User: The target is the 2-isopropylmalate synthase LeuA allosteric (dimerisation) domain-containing protein from Paenibacillaceae.

Target sequence: MKDWRNITIEGIGSIEKVVAEFNVWPDHRLSISKFKVKIREKKSGSFFGTANVAVKSQIDGEPDWISGSGDTVAEALEDTVRNFLSTLDGFSELLEDDFIWADLYDF

Starting nanobody, numbered sequentially rather than by an antibody scheme: QLQLVESGGGLVQAGGSLRLSCTASGSTGTMGWFRQGPGKEREFVASINYSGYVTYYVDSVKGRFTISRDNAKNTLYLQMNSLKSEDTAVYYCAAITKPFTDEYDHWGKGTRVTVSS

Predicted starting complex, target first:
């Protein structure tokens, strides 16, 4: 049986394995109801996560997209969520309009 | 075309310090430092997200190196303290310009750091 990491098909540049998608509900302080974290497996066997939400940078209003990593799915999820929360440390109040959302299929 | 230009390399005694800079020709997302020692493969050193709140370091440099960035100048920094001979390498600046990936897609040409004992 082929390992998915070694599959080569003419016309295809790369393949990614999405191993989990989580719904994450912040508490009421964040003025958002939920966001998603997608976890991908690296060729190394470790994992990285991305979130479908970012805060608008106070510098220029551009989205501050983050990722997280870990040796397990749970570690990558925790790292991603903690990294997202750390981008909020400069805000005294967070409103719904302070956030930018990615397409559900393109994050 | 995004360009990344490193500077600040040189010869330094063990225990000394150096500060590397990397100037980008435009805005980028996550930026990082990699290094390649003599006869070795390129290895990750440190990375920093756009806002600067999320940083990662390889274990061998934790507590000695500090990554930072100044987005107004499109410049990435690496403060290297308590240098060891094992830190001798060509240091490369790298950037991720696409969201939702950990794959670096732009690289500088490198700056040489030599740590003498």
């Amino acid at each position: 049986m082929k390992d998915w990491r070694n599959i080569t098909i003419e016309g295809i540049g790369s393949i990614e394995k999405v191993v989990a998608e989580f719904n994450v509900w912040p508490d009421h302080r964040l003025s958002i109801s939920k966001f998603k974290v997608k976890i991908r497996e690296k060729k190394s066997g470790s994992f990285f996560g991305t979130a479908n939400v970012a805060v608008k940078s106070q510098i220029d209003g551009e989205p501050d997209w983050i990722s997280g990593s870990g040796d397990t799915v749970a570690e990558a999820l925790e790292d991603t969520v903690r990294n997202f929360l750390s981008t909020l440390d400069g805000f005294s109040e967070l409103l719904e309009d302070d956030f930018i959302w990615a397409d559900l299929y393109d994050f | 075309q995004l360009q990344l230009v490193e500077s600040g390399g040189g010869l330094v005694q063990a225990g000394g310090s150096l500060r590397l800079s990397c100037t980008a020709s435009g805005s980028t997302g996550t930026m990082g430092w990699f290094r390649q020692g003599p006869g070795k493969e390129r290895e990750f050193v440190a990375s920093i997200n756009y806002s600067g709140y999320v940083t990662y370091y390889v274990d061998s440099v934790k507590g000695r190196f500090t990554i930072s960035r100044d987005n107004a100048k499109n410049t990435l920094y690496l403060q290297m303290n308590s240098l060891k001979s094992e830190d001798t390498a060509v240091y490369y600046c790298a950037a991720i310009t696409k969201p939702f990936t950990d794959e670096y897609d732009h690289w500088g040409k490198g700056t040489r750091v030599t740590v003498s004992s």

Model: All structures and binding changes here are computed predictions, not observations.

User: What would you expect p.Tyr50Asn in the binder to do to binding strength?

Model: Probably nothing, so the starting design remains the parent, the one to beat. Tyrosine and asparagine both hydrogen-bond to target Asp60, suggesting that the ring adds little.

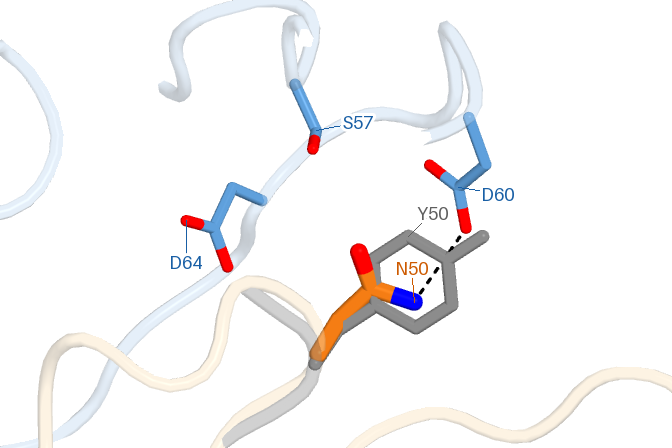
The p.Tyr50Asn swap near target Asp60 and Asp64, with the old side chain gray, the new one orange and target residues blue. These views use one predicted model apiece and draw its polar contacts as dashes; the discussion ignores those that don't recur across predictions.

User: Where does the p.Tyr53Phe candidate land relative to the parent?

Model: On par in the predictions, and the parent stays. Either ring rests against target Ser86 and Thr87, so the hydroxyl seems dispensable. Elsewhere, binder Tyr50 picks up target Ser57, while binder Phe100 loses target Asp106.

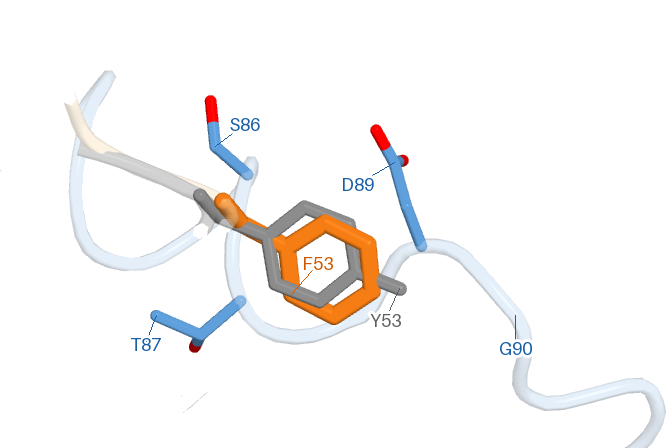
The p.Tyr53Phe swap beside target Ser86 and Thr87.

User: Does p.Tyr50Arg + p.Tyr53Arg weaken or strengthen the association?

Model: It strengthens the predicted association and becomes the parent. Binder Arg50 replaces the hydrogen bond to target Asp60 with a salt bridge and also meets target Glu62. Binder Arg53 keeps target Thr87 but loses Ser86 in this model. A positive charge plausibly suits the acidic patch around Asp60, though this candidate cannot separate the swaps.

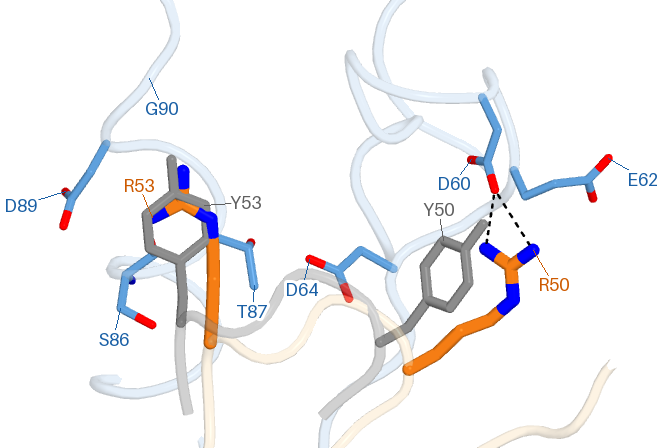
The p.Tyr50Arg + p.Tyr53Arg swaps with target Asp60, Glu62, Ser86 and Thr87.

User: Explain what p.Phe100His + p.Thr101Tyr does to binding.

Model: It impairs predicted binding and is dropped. Binder Phe100 nestles among target Thr50, Trp65, Ala102, Asp106 and Phe107, while binder Thr101 only grazes target Phe48. The candidate cannot be placed reliably, so its contacts are unknown. Histidine may be too polar for that largely hydrophobic pocket, or tyrosine too bulky next door.

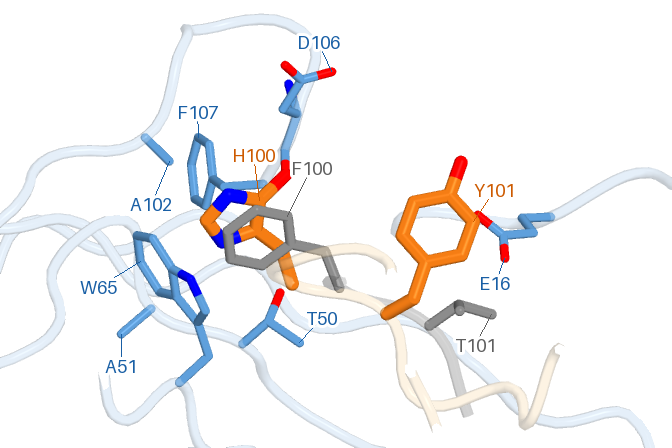
The p.Phe100His + p.Thr101Tyr swaps with target Glu16, Trp65 and Phe107.

User: Is p.Tyr56Leu + p.Phe100Trp harmful or helpful?

Model: Harmful, by the predictions, so the parent stays. Binder Tyr56 hydrogen-bonds to target Asp79 and Asn83, whereas leucine finds no lasting partner. Binder Trp100 touches the same residues as phenylalanine. The lost hydrogen bonds are a plausible cost, but the larger ring may contribute.

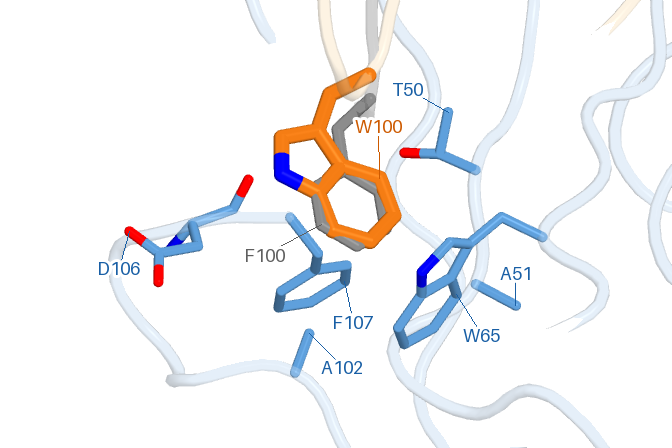
The p.Phe100Trp swap among target Thr50, Trp65 and Phe107.

User: What do you expect from p.Val54Ser + p.Phe100Ile?

Model: Probably much weaker binding, and neither swap is kept. In the parent, binder Val54 leans on target Asn83, and binder Phe100 occupies the pocket at target Trp65 and Phe107. No trustworthy arrangement emerges for the candidate. Losing a flat aromatic face could hurt, as could shrinking the valine.

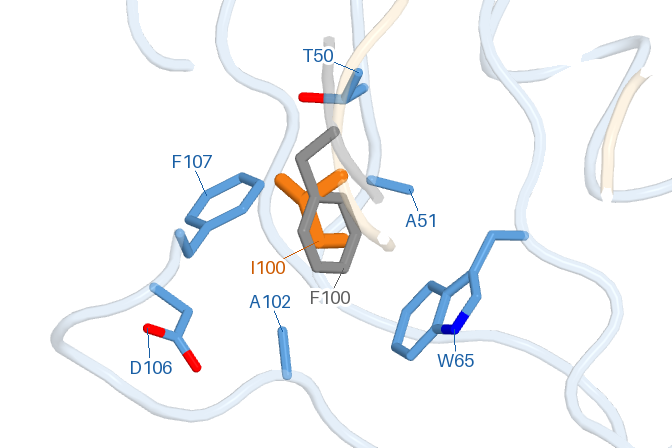
The p.Phe100Ile swap among target Trp65, Ala102 and Phe107.

User: Where does p.Asn49Phe + p.Thr101Val land against the parent?

Model: About level, as modelled, so it is not adopted. Binder position 49 trades a hydrogen bond to target Asp64 for packing against target Ile66, Ser67 and Asn83. Target Asp64 also loses a hydrogen bond from binder Ser51 but gains a salt bridge with binder Arg50. Binder Val101, like threonine, just brushes target Phe48. The gains and losses may cancel.

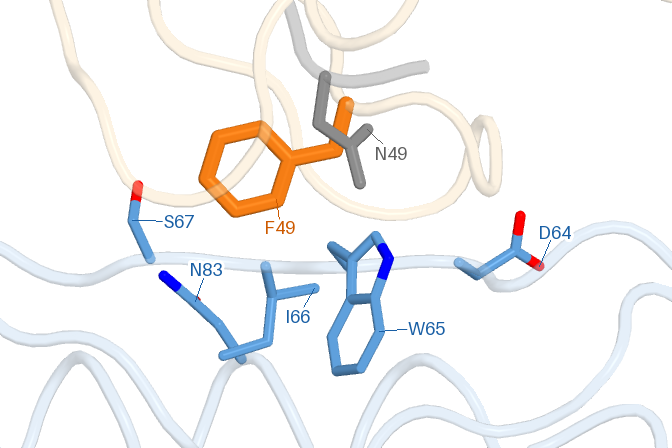
The p.Asn49Phe swap with target Asp64, Ile66, Ser67 and Asn83.

User: Does p.Glu103Thr weaken or strengthen the association?

Model: It is predicted to do neither, and the parent stands. Neither side chain holds a consistent contact with the target, which may be why removing the charge matters little.

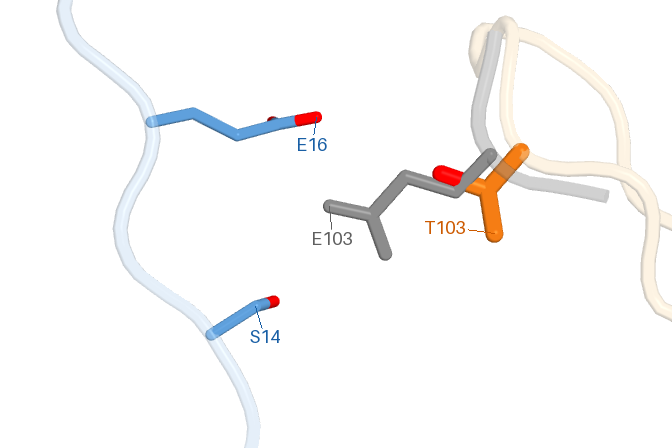
The p.Glu103Thr swap near target Ser14 and Glu16.

User: Explain how p.Phe100Tyr affects binding.

Model: It enhances predicted binding and is carried forward. The ring keeps target Trp65, Ala102, Asp106 and Phe107 but gives up Thr50, while binder Asn49 gains packing against target Ile66. The added hydroxyl shows no hydrogen bond, so the contacts do not fully explain the gain. A subtle reseating of the binder is one possibility.

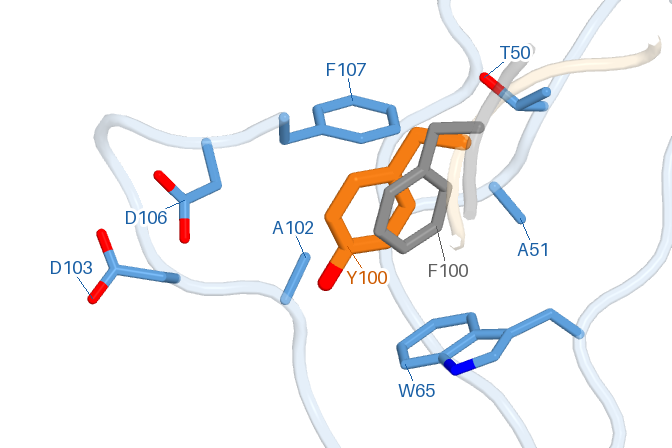
The p.Phe100Tyr swap among target Trp65, Asp103, Asp106 and Phe107.

User: Is p.Tyr100Phe + p.Tyr104Phe harmful or helpful?

Model: Apparently harmful in the model, so both tyrosines stay. Binder Phe100 regains target Thr50, but binder Asn49 loses target Ile66, and binder Arg53 loses a contact that this parent makes with target Asp89. Binder position 104 has no stable partner either way. Undoing the previous gain is the likelier cause.

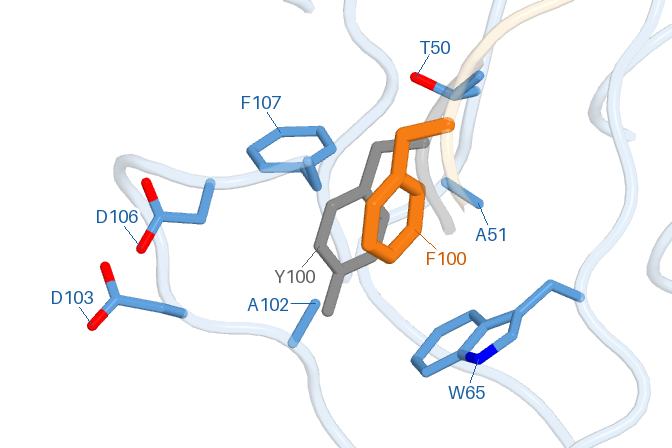
The p.Tyr100Phe swap among target Thr50, Trp65 and Phe107.

User: What would you expect p.Arg50Gln + p.Val54Ile to do to binding?

Model: Probably weaken it greatly, leaving the parent in place. Binder Arg50 makes a salt bridge with target Asp60, touches Glu62 and forms a backbone hydrogen bond to Asp64. Glutamine only hydrogen-bonds to Asp60 and rests against Asp64. Binder Ile54 keeps target Asn83 and reaches Ile66, which binder Asn49 loses. Both the missing charge and the extra bulk could matter.

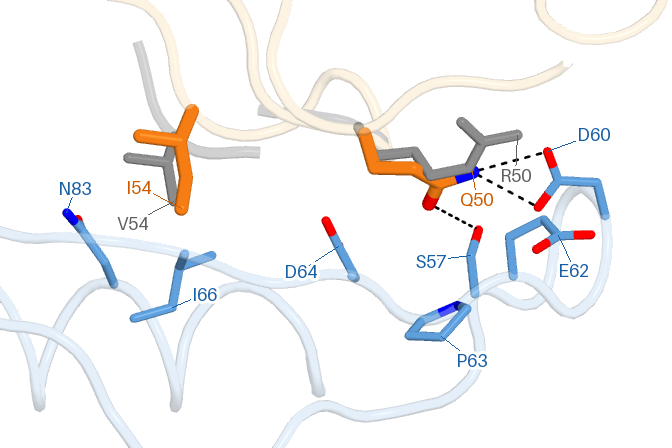
The p.Arg50Gln + p.Val54Ile swaps with target Asp60, Asp64, Ile66 and Asn83.

User: Where does p.Val54Asn land relative to the parent?

Model: Below it in the predictions, so it is set aside. Asparagine keeps valine's contact with target Asn83 and adds a hydrogen bond to target Ser86. Those contacts do not explain the decline, though here the bond may not repay the cost of taking an amide out of water.

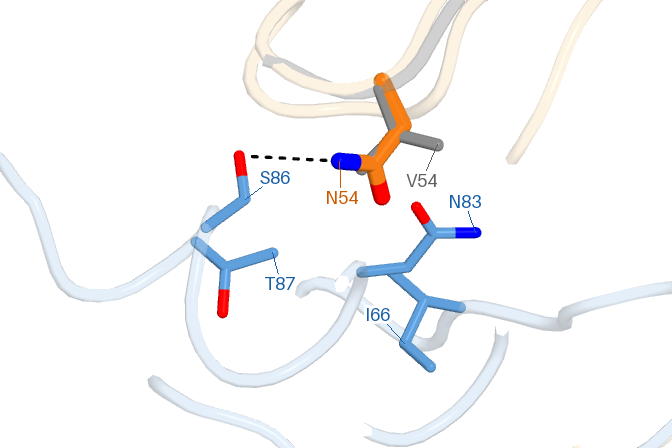
The p.Val54Asn swap beside target Asn83 and Ser86.

User: Does p.Thr30Trp + p.Asn49Arg weaken or strengthen the association?

Model: It sharply weakens the computed association and is discarded. Binder Thr30 skims target Trp65, while binder Asn49 hydrogen-bonds to target Asp64 and touches Ile66. The candidate's placement is too uncertain to give contacts. Either large side chain might crowd the interface, although position 49 accommodates phenylalanine in an earlier candidate.

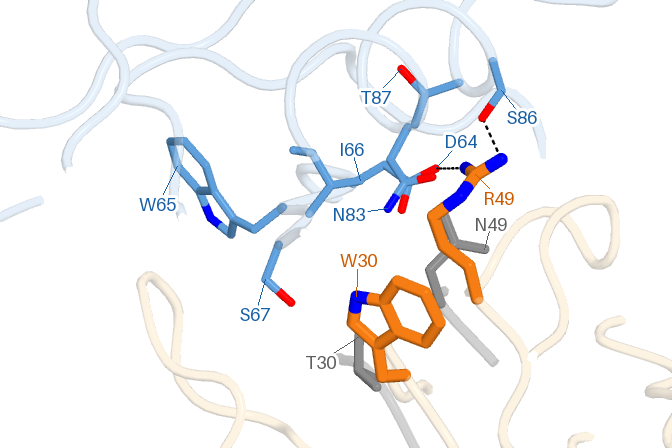
The p.Thr30Trp + p.Asn49Arg swaps with target Asp64, Trp65 and Ile66.

User: Explain what p.Tyr100Trp does to binding.

Model: It severely impairs predicted binding, so tyrosine stays. Tryptophan touches all of tyrosine's partners plus target Thr50, while binder Asn49 loses target Ile66. Phenylalanine shows the same pattern, hinting that how the ring seats the binder matters more than how much it touches. The size of the drop is not evident from the contacts.

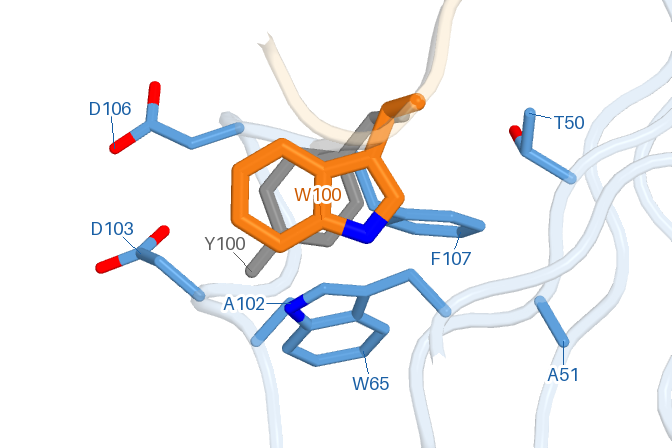
The p.Tyr100Trp swap among target Thr50, Trp65 and Phe107.

User: Is p.Asn49Asp + p.Arg50Phe harmful or helpful?

Model: Very harmful, the predictions suggest, and the parent is retained. Binder Asn49 and Arg50 together engage target Asp60, Glu62, Asp64 and Ile66, but their replacements yield no dependable structure. Adding a negative charge while removing a positive one plausibly sets up repulsion with this acidic loop.

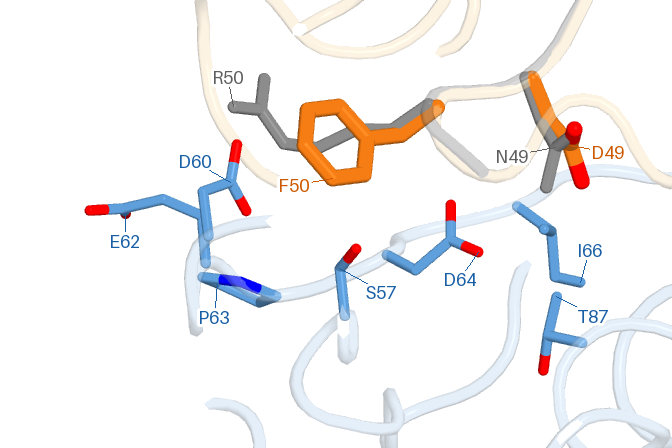
The p.Asn49Asp + p.Arg50Phe candidate laid onto the parent's pose, near target Asp60, Glu62 and Asp64.

User: What do you expect p.Arg50Gly + p.Tyr56Asp to do?

Model: Probably weaken binding a great deal, so neither swap goes forward. Binder Gly50 loses the salt bridge to target Asp60 and scarcely reaches Asp64. Binder Asp56 loses the hydrogen bonds to target Asp79 and Asn83 and merely grazes Ser69. Two polar anchors disappear together, so their shares of the loss are unknown.

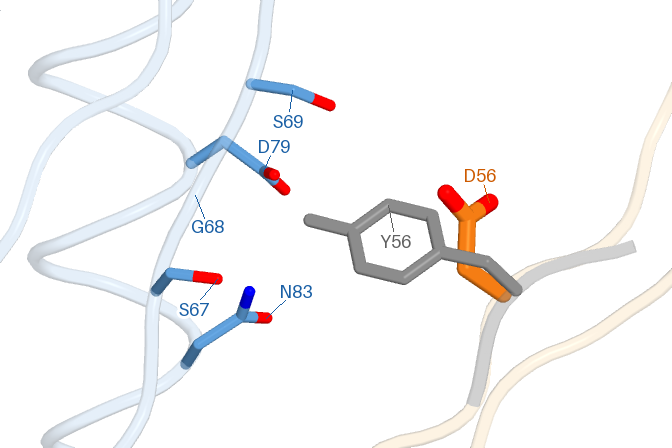
The p.Tyr56Asp swap with target Ser69, Asp79 and Asn83.

User: Where does p.Arg50Tyr land against the parent?

Model: Below it, as computed, so arginine stays. Tyrosine still touches target Asp60 and Glu62, but a hydrogen bond replaces the salt bridge, and the backbone bond to target Asp64 is gone. This swap isolates binder position 50 and supports the idea that the acidic loop prefers a positive partner.

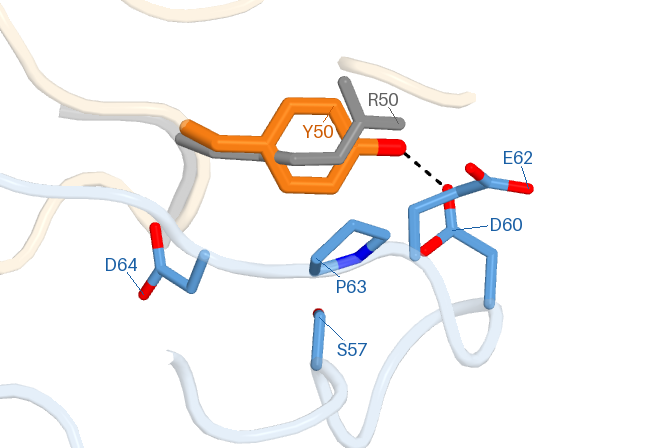
The p.Arg50Tyr swap beside target Asp60, Glu62 and Asp64.

User: Does p.Arg53Ser + p.Val54Asn weaken or strengthen the association?

Model: It strengthens the modelled association and becomes the parent. Binder Arg53 lies across target Ser86, Thr87 and Asp89, whereas serine settles against Ser86 and hydrogen-bonds to it. Binder Asn54 keeps valine's packing with target Asn83 and hydrogen-bonds to both that residue's backbone and target Ser86. Since p.Val54Asn alone fares worse, the smaller neighbour may let the amide reach that backbone. Serine is untested without asparagine.

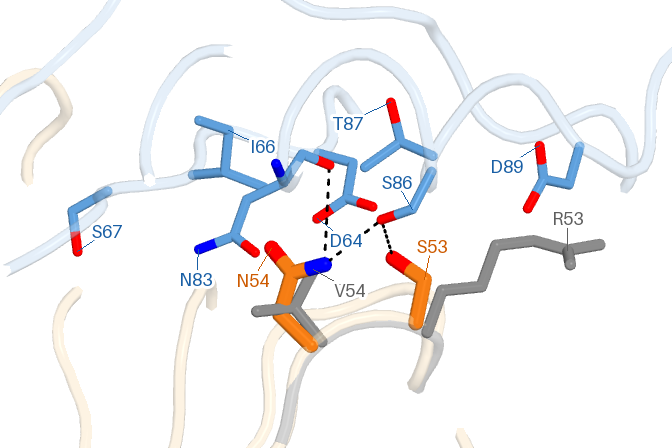
The p.Arg53Ser + p.Val54Asn swaps with target Asn83, Ser86, Thr87 and Asp89.

User: Explain what p.Ser53Arg + p.Tyr100Phe does to binding.

Model: It greatly impairs predicted binding, and the parent stands. Binder Arg53 trades target Ser86 for contact with Thr87 and a hydrogen bond to the Asp89 backbone, while binder Phe100 regains target Thr50. Binder Asn49 loses target Ile66, binder Arg50 its backbone bond to target Asp64, and binder Asn54 its bond to the target Asn83 backbone. The reversals seem to unsettle contacts beyond their own.

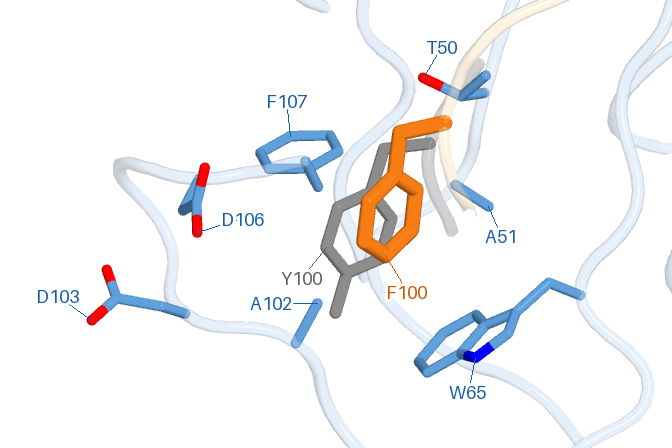
The p.Tyr100Phe swap with target Thr50, Trp65, Asp106 and Phe107.

User: Which design is best overall, and what does this target want from a binder?

Model: The best carries p.Tyr50Arg + p.Tyr53Ser + p.Val54Asn + p.Phe100Tyr. It is predicted to be far better than the start, with moderate confidence in the modelled interface.

Final sequence: QLQLVESGGGLVQAGGSLRLSCTASGSTGTMGWFRQGPGKEREFVASINRSGSNTYYVDSVKGRFTISRDNAKNTLYLQMNSLKSEDTAVYYCAAITKPYTDEYDHWGKGTRVTVSS

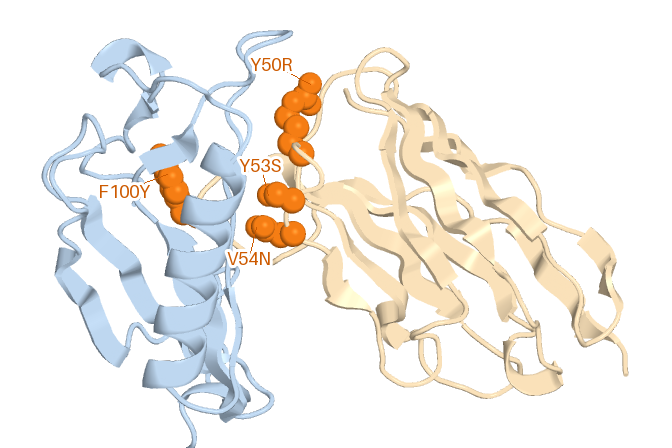
The whole final complex, with the target pale blue, the binder pale orange and side chains that differ from the start as orange spheres.

The predictions favor tyrosine at binder position 100, against target Trp65, Ala102, Asp106 and Phe107, over phenylalanine or tryptophan. At the target's acidic loop, they favor a positive binder Arg50 paired with target Asp60, alongside hydrogen bonds from binder Asn49 and Ser51 to target Asp64. Along the target helix, they favor small, polar binder Ser53 and Asn54 as a pair facing target Asn83 and Ser86, with binder Tyr56 bonding to target Asp79 and Asn83. Binder Pro99 against target Trp65 and the salt bridge from binder Asp102 to target Lys42 also feature, though neither is varied.

Binder position 103 tolerates losing its charge, with no predicted gain despite nearby target Glu16. The predictions argue against binder Asn54 beside Arg53, and against losing the positive charge at binder position 50. On the less direct evidence of paired swaps, they also discourage a charge at binder position 49, leucine or aspartate at 56, and histidine or isoleucine at 100.